# Tuning a minibinder against a bacterial DinB-like domain-containing protein

The target was a bacterial DinB-like domain-containing protein.

Target sequence: MGAGFHVNDADRALLRQLRTLLLHLHKTLIDWQREEYELDHGTLQTTHLLQVIFNDEAFAWLRSMSGLIVRIDEALETRGQAPHKGGPYDAKGGPYEEPSIAPLVAQARELASPAAGSVYAERYHAALQELPEAVLAHRDLVTLLKLHNPPASA

Starting binder: DLLRRIERLIERLAKRLLRKGVTDEDELYSRFQAAVDKYLPLLSDDEALYVYYVIERAIYRIIAEQ

Here is the predicted structure of the unmutated complex.
């Protein structure tokens, strides 16, 4: 079981930027879905907001984004330790491989460019068609992701 | 303040649920929601959304620790 998760300074900066953009986009999309929900159900009081966001099927498509935000928070909370001082060797004497943020970045890329045919893709594109705020947040996210596109390797 | 009190409450409940071995997400959420329910009338919408993220993070940790 991997105990020491370590993220270098450049990767940490990327994750902070990614978290900021995803938080803004997620809130924009939550507010949009809430407005749609309220058209059908009347004003949503704060006392019910948490329950509706978590349990109502209307909000289910947004959970992959909040899940990614949580994973990024966790990666940032463990913070890169002081430079890794060479803990126990890996058992086969190979170089100790640094943990990677690549899965987090890949998930962000999928959310920003979703494959057609899913409920998520349909709702995300609908939001972009209706909300200038969503378009701006989307653009900022895609720009960040393009600047940090990892090279393909075998 | 109130958000920090809620965070500590969620943290304590998370430790109990982990110790009990609860792994069902719907049950975990139900337990966290019940614990914070009395505070929700005191929160703004933004604060309630923050609590949503705190709960999601707690559930993530419990499942990852199993």
């Amino acid at each position: 079981m991997g105990a020491g998760f370590h993220v270098n300074d450049a990767d940490r900066a990327l994750l902070r930027q990614l978290r900021t953009l995803l938080l803004h986009l997620h809130k924009t999309l939550i507010d949009w879905q809430r407005e749609e929900y309220e058209l059908d159900h009347g004003t949503l009081q704060t006392t019910h907001l948490l329950q509706v966001i978590f349990n109502d099927e209307a909000f289910a498509w947004l959970r992959s984004m909040s899940g990614l935000i949580v994973r990024i928070d966790e990666a940032l909370e463990t913070r890169g330790q002081a430079p890794h001082k060479g803990g126990p060797y890996d058992a086969k004497g190979g170089p100790y491989e640094e943990p990677s943020i690549a899965p987090l970045v890949a998930q962000a890329r999928e959310l920003a460019s979703p494959a057609a045919g899913s409920v998520y893709a349909e709702r995300y594109h609908a939001a972009l068609q209706e909300l200038p705020e969503a378009v701006l947040a989307h653009r900022d996210l895609v720009t960040l992701l393009k600047l940090h596109n990892p090279p393909a390797s075998a | 303040d109130l958000l920090r009190r809620i965070e500590r409450l969620i943290e304590r409940l998370a430790k109990r649920l982990l110790r009990k071995g609860v792994t069902d997400e719907d049950e975990l959420y139900s337990r966290f929601q019940a614990a914070v329910d009395k505070y929700l009338p005191l929160l703004s919408d933004d604060e309630a959304l923050y609590v949503y993220y705190v709960i999601e993070r707690a559930i993530y940790r419990i499942i990852a620790e199993q």

All structures and binding outcomes described here were predicted by computer, and none was measured experimentally.

## Along the binder's third helix

Round 1 made the substitution R57P in the binder's third helix, where Arg57 had rested against target Val70 and Glu74 and formed a salt bridge with Asp73. The design ranked far worse than the start, which remained the current lead. No reliable bound arrangement emerged. Proline removes the positive charge and lacks a backbone amide hydrogen, so it probably disturbed the helix too.

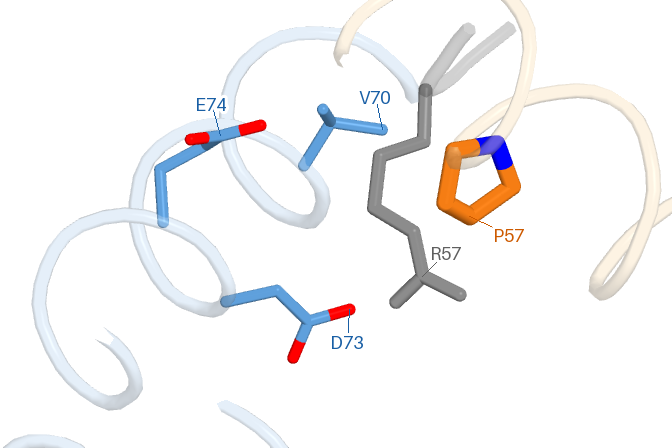
R57P beside target Val70, Asp73 and Glu74, with the old side chain gray, the new one orange and target residues blue. The close-ups each come from a single predicted structure, whose polar contacts are dashed; the text follows the consensus of the predictions, so the two can differ.

Round 2 combined Q33M in the second helix with Y50K and Y52H in the third. Binder Gln33 had touched target Gln51, and binder Tyr50 had no consistent partner. Tyr52 had lain against target Leu50, Ile53, Phe54 and Ser66, hydrogen-bonding to the serine. The ranking was essentially unchanged, and the substitutions were left behind. Met33 met target Leu50, Lys50 found no lasting contact, and His52 retained only Ile53 and Phe54. Gains and losses may have offset each other.

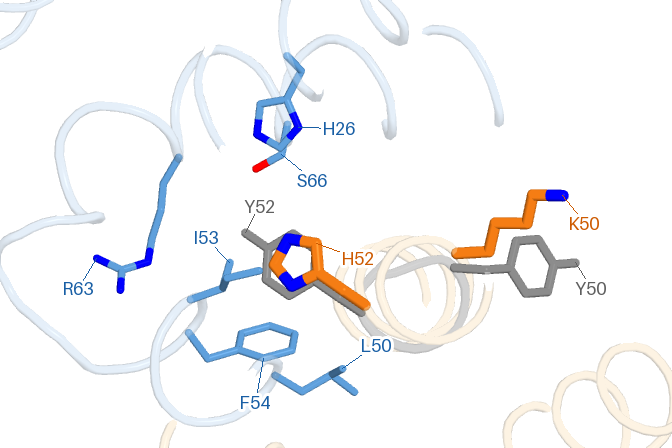
Y52H and Y50K with target His26, Leu50, Ile53, Phe54, Arg63 and Ser66.

Round 3 introduced L49F, Y53F and R57A. Binder Leu49 had contacted target Lys27, Tyr53 had touched target Leu23 and hydrogen-bonded to His26, and Arg57 had paired with target Asp73. This set ranked far worse and was dropped. The binder could not be placed with confidence. Losing the charge at 57 was a plausible cause, but the three effects could not be separated.

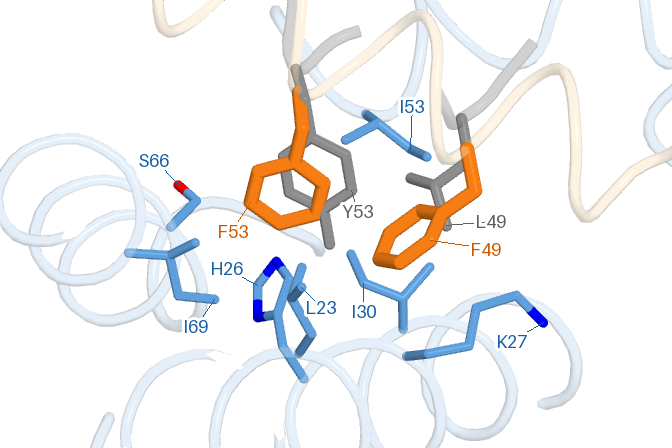
Y53F and L49F near target Leu23, His26, Lys27 and Ile69.

Round 4 tried Y53N alone, replacing the binder ring that sat against target Leu23 and His26. It ranked far worse than the current lead. There was no dependable complex to inspect, but asparagine was probably too short and polar to cover that partly hydrophobic surface.

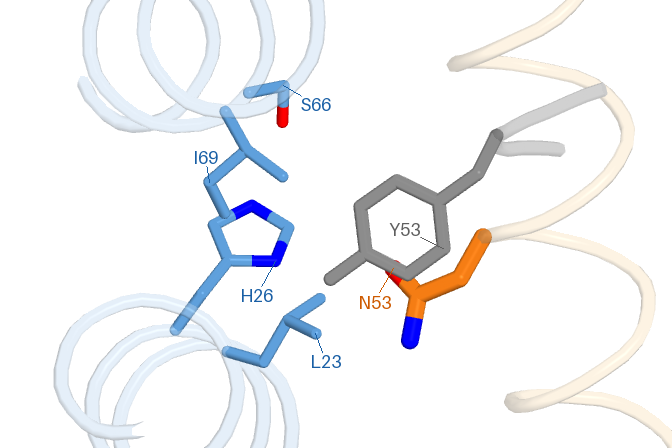
Y53N with target Leu23, His26, Ser66 and Ile69.

In round 5, Y53F removed only the hydroxyl from the tyrosine that hydrogen-bonded to target His26. The result was about level with the current lead and was not kept. Phe53 held on to target Leu23 and His26 and also reached Ser66 and Ile69. The ring therefore seemed more important than the hydrogen bond, and Y53F alone could not account for round 3.

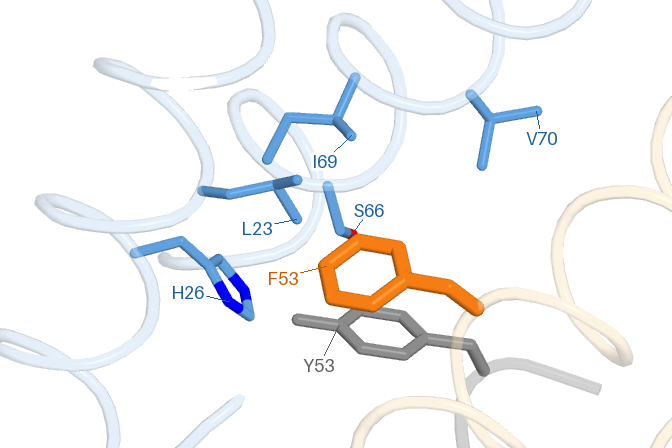
Y53F among target Leu23, His26, Ser66, Ile69 and Val70.

## Around target Phe54 and Glu74

Round 6 brought together P41A, Y52F and R57K. Binder Pro41, in the second helix, had touched target Thr47. Tyr52 had occupied the patch around target Phe54, with its hydrogen bond to Ser66, and Arg57 had bridged to target Asp73. The design ranked better and became the current lead with all three substitutions.

Ala41 only grazed Thr47, while Phe52 kept the tyrosine's neighbors without the hydrogen bond. Lys57 paired with both target Asp73 and Glu77, and binder Glu56 gained a salt bridge to target Arg63. Improved charge pairing or a less polar ring could have helped, though no single substitution could be credited.

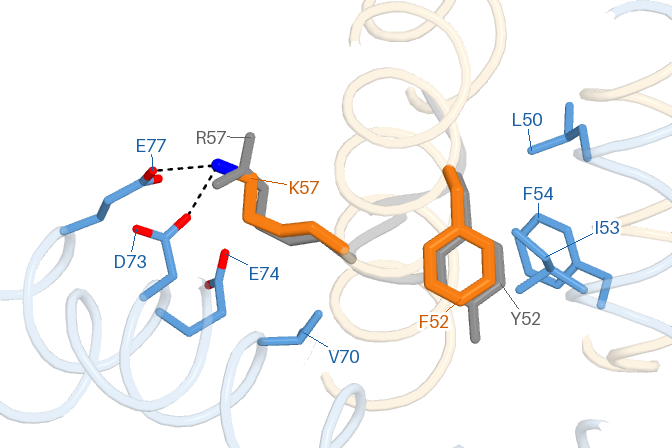
Y52F and R57K with target Leu50, Ile53, Phe54, Asp73 and Glu77.

Round 7 tested Y29F, L49F and R61K. In the current lead, Tyr29 of the binder's second helix leaned on target Phe54, binder Leu49 met target Lys27, and Arg61 formed salt bridges with target Glu74 and Glu77. The combination ranked worse and was discarded.

Phe29 added target Leu50 and Gln51, Phe49 added target His26, and other contacts around Phe54 were rearranged. Lys61 still touched Glu74 but made neither salt bridge, and binder Phe52 lost target Ser66. These losses may have outweighed the added packing.

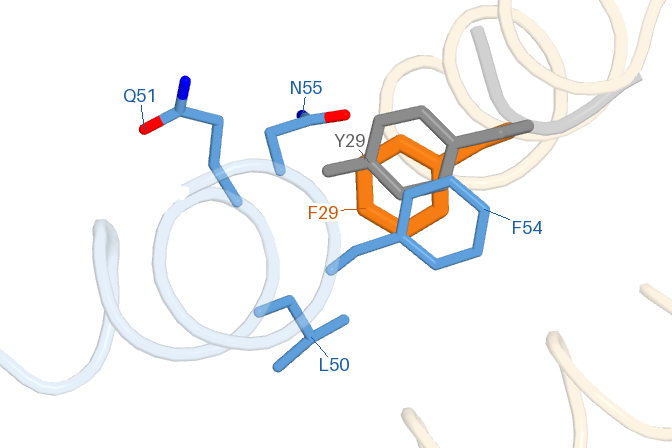
Y29F beside target Leu50, Gln51, Phe54 and Asn55.

Round 8 made L43M, A48R and Y60K. Leu43, in a binder loop, had brushed target Thr46, and Ala48 had lightly touched target Thr46, Leu49 and Leu50. Binder Tyr60 had lain across target Val70, Arg71 and Glu74. The design ranked far worse and went no further. With no credible bound structure the cause stayed uncertain, though crowding by Arg48 and loss of the Tyr60 ring were both candidates.

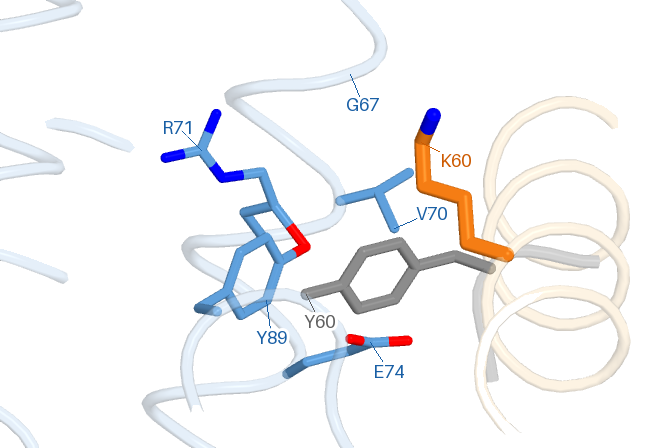
Y60K near target Gly67, Val70, Arg71, Glu74 and Tyr89.

## The two ends of the third helix and their neighbors

Round 9 combined Y29R, L40Q and D45Y. Binder Tyr29 had contacted target Phe54, and Leu40 had contacted target Thr47 and Leu50. Asp45, at the start of the third helix, had made a salt bridge with target Arg34, a hydrogen bond to Thr46 and a contact with target Leu49. The trio ranked worse, leaving the current lead in place.

Arg29 and Gln40 kept the same partners. Tyr45 hydrogen-bonded to target Asp31 but lost both of the aspartate's polar interactions, and binder Glu56 disengaged from target Arg63 and Ser66. The thinner polar network was a likely contributor.

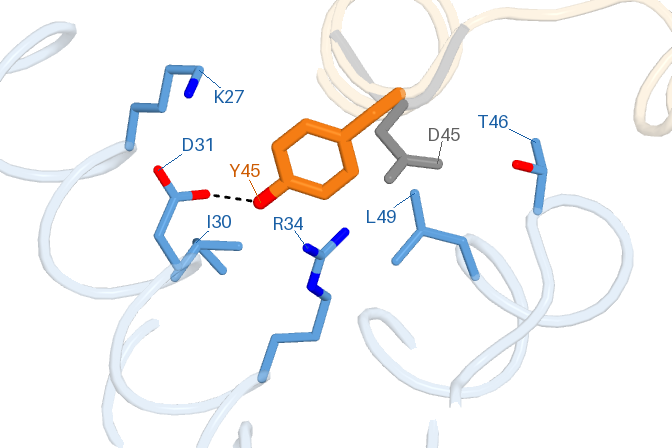
D45Y with target Asp31, Arg34, Thr46 and Leu49.

Round 10 placed A64R at the far end of the same helix, where binder Ala64 had made no lasting contact. It ranked better and was carried forward. Arg64 formed a salt bridge with target Glu74, presumably because its long, basic side chain could reach an acidic patch that alanine could not.

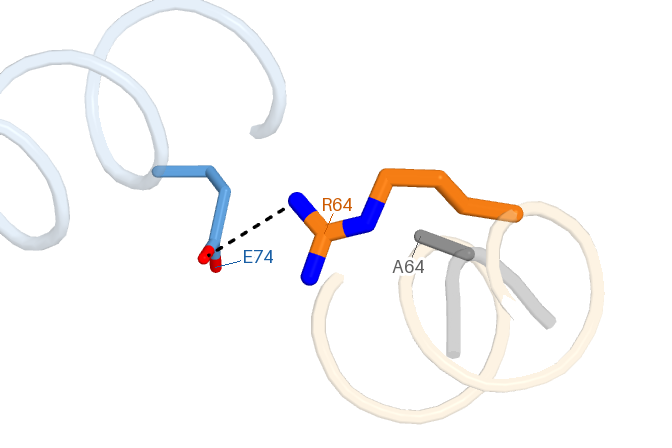
A64R and target Glu74.

Round 11 tried Y29M, L40A and S44A. Binder Tyr29 had rested on target Phe54, Leu40 had spanned target Thr47 and Leu50, and the loop residue Ser44 had skimmed target Thr46. This design ranked worse and was set aside.

Met29 and Ala44 kept similar contacts, but Ala40 no longer reached Leu50, and binder Asp46 lost its salt bridge to target Lys27. New contacts from binder Phe52 to target Arg63 and from Glu56 to the backbone of target Gly67 apparently did not compensate.

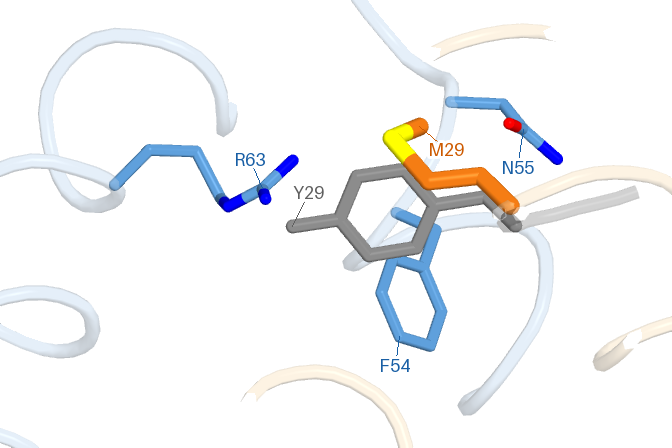
Y29M near target Phe54, Asn55 and Arg63.

Round 12 made Y53Q, replacing the binder tyrosine next to target Leu23 and His26. The ranking was far worse, and the binder found no convincing placement. Glutamine and asparagine had now both fared badly where phenylalanine was tolerated, which pointed to a need for an aromatic surface.

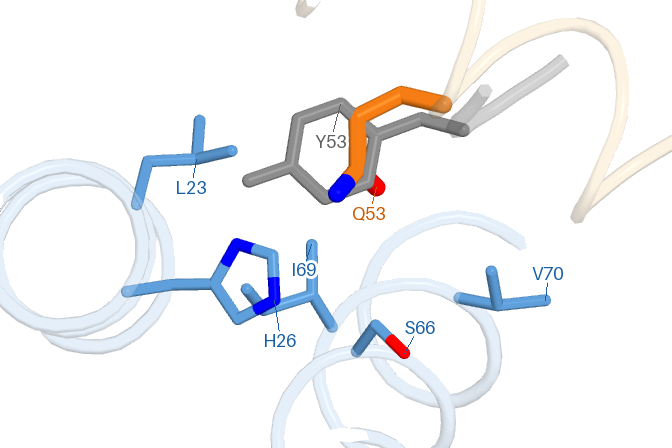
Y53Q among target Leu23, His26, Ser66, Ile69 and Val70.

Round 13 took D45Y on its own, replacing the binder aspartate that engaged target Arg34, Thr46 and Leu49. It ranked worse than the current lead. Tyr45 again hydrogen-bonded to target Asp31 and lay against Arg34 and Leu49, apparently a poor exchange for the salt bridge and the bond to Thr46.

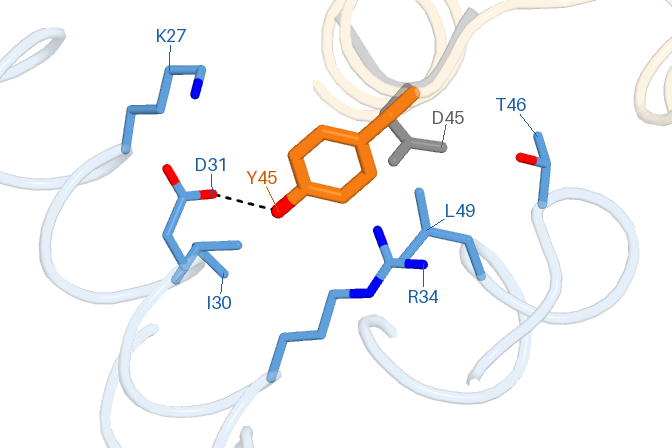
D45Y beside target Lys27, Ile30, Asp31, Arg34, Thr46 and Leu49.

In round 14, D45V put a compact hydrophobic residue in place of that same partner of target Arg34 and Thr46. It ranked worse and was not retained. Val45 made only glancing contact with target Arg34, Thr46 and Leu49. Since large and small replacements both lost ground, the carboxylate was probably what mattered.

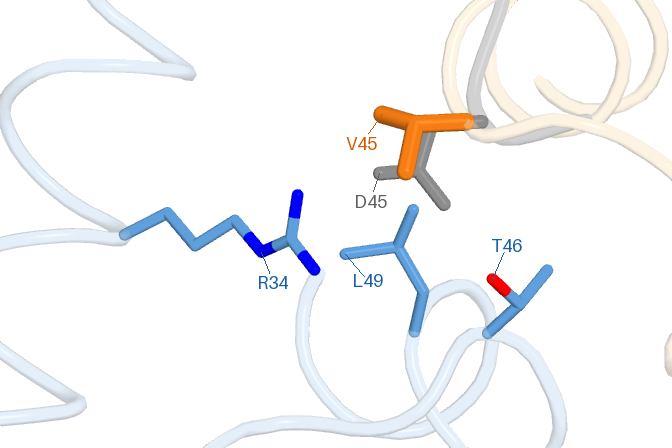
D45V with target Arg34, Thr46 and Leu49.

Round 15 made A48I one turn along the helix, where binder Ala48 had scarcely reached target Thr46, Leu49 and Leu50. The design ranked better and took over as the current lead. Ile48 settled against all three residues, suggesting that it filled a largely hydrophobic gap. Arginine here had been part of the poorly ranked set in round 8, so bulk alone might not suffice.

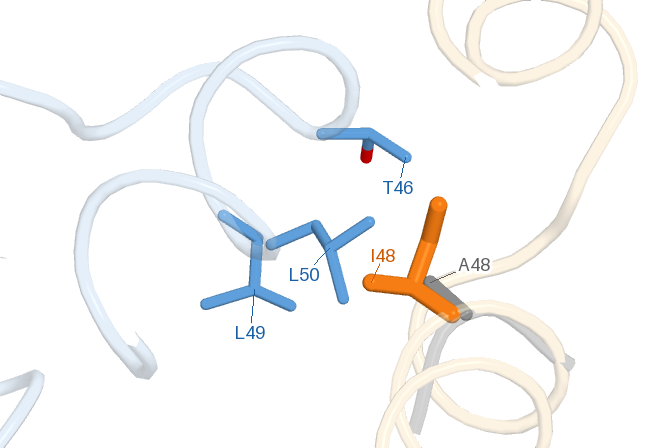
A48I beside target Thr46, Leu49 and Leu50.

## The target surface from Phe54 to Glu77

Round 16 restored arginine with K57R. Binder Lys57 had touched target Val70 and Glu74 and paired with Asp73 and Glu77. The ranking hardly moved, so lysine stayed. Arg57 bridged to Glu74 and Glu77, suggesting that this acidic cluster accepted either basic residue.

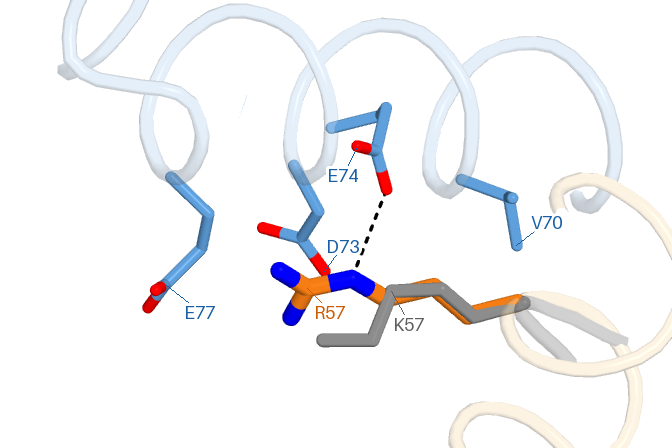
K57R with target Val70, Asp73, Glu74 and Glu77.

Round 17 introduced Y29I, replacing the binder ring that lay against target Phe54. It ranked better, and the substitution was kept. Ile29 still contacted Phe54, while binder Glu25 gained a salt bridge to target Arg63 and Phe52 also reached that arginine. Binder Glu56 shifted its packing from Phe54 to target Ser66, and Lys57 lost contact with target Glu74.

The smaller, branched side chain may have let its neighbors settle around Arg63. Phenylalanine, arginine and methionine had appeared at 29 only in combinations, so their individual merits remained unknown.

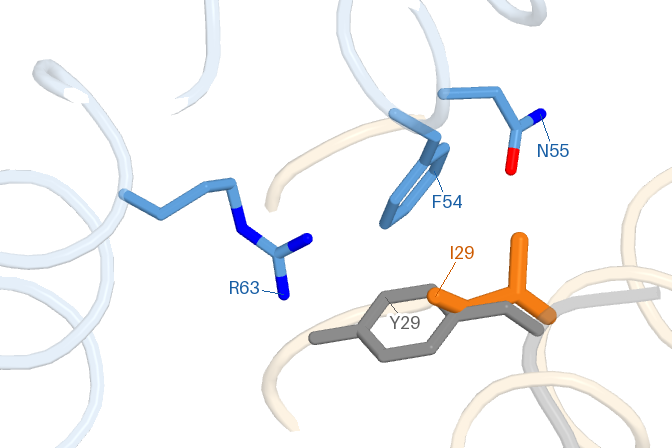
Y29I beside target Phe54, Asn55 and Arg63.

Round 18 reversed a charge with E56R. Binder Glu56 had paired with target Arg63, hydrogen-bonded to Ser66 and touched Val70. The design ranked about the same and was not adopted. Arg56 kept a bond to Ser66, found the backbone of Arg63 and lay against target Phe54, while binder Glu25 and Phe52 both lost Arg63. One set of interactions seemed to stand in for the other.

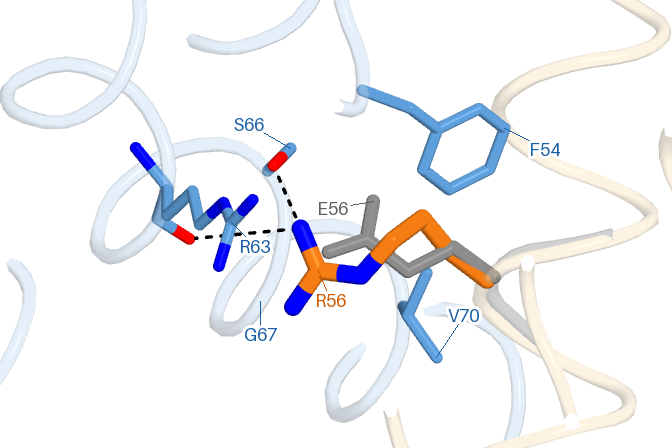
E56R with target Phe54, Arg63, Ser66, Gly67 and Val70.

## The whole interface

The best design came from round 17 and carried Y29I, P41A, A48I, Y52F, R57K and A64R. It ranked far better than the start, and its interface was predicted with confidence.

Final binder: DLLRRIERLIERLAKRLLRKGVTDEDELISRFQAAVDKYLALLSDDEILYVFYVIEKAIYRIIREQ

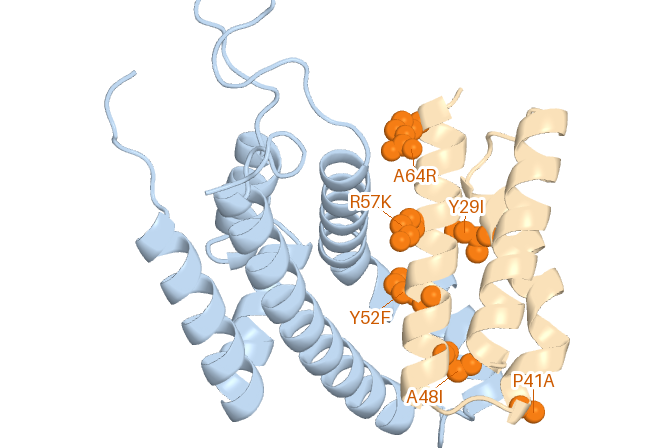
The final complex, with the target pale blue, the binder pale orange and side chains that differ from the start as orange spheres.

The predictions favored a binder whose third helix carried most of the interface, with a hydrophobic center and charged ends. In the center, Phe52 covered target Leu50, Ile53 and Phe54, and either tyrosine or phenylalanine at 53 suited target Leu23 and His26. Isoleucine was favored at 48, against target Leu49 and Leu50, and at 29, against Phe54. Binder Leu40 and Tyr60 looked worth keeping, although each was changed only alongside other residues.

At one end, the predictions preferred aspartate at 45, facing target Arg34 and Thr46. At the other, they favored basic residues facing target Asp73, Glu74 and Glu77: lysine or arginine at 57, arginine at 64 and, less certainly, arginine at 61. Position 56 tolerated either glutamate or arginine. The choices to avoid for predicted binding were proline at 57, an amide side chain in place of the ring at 53, and loss of the carboxylate at 45.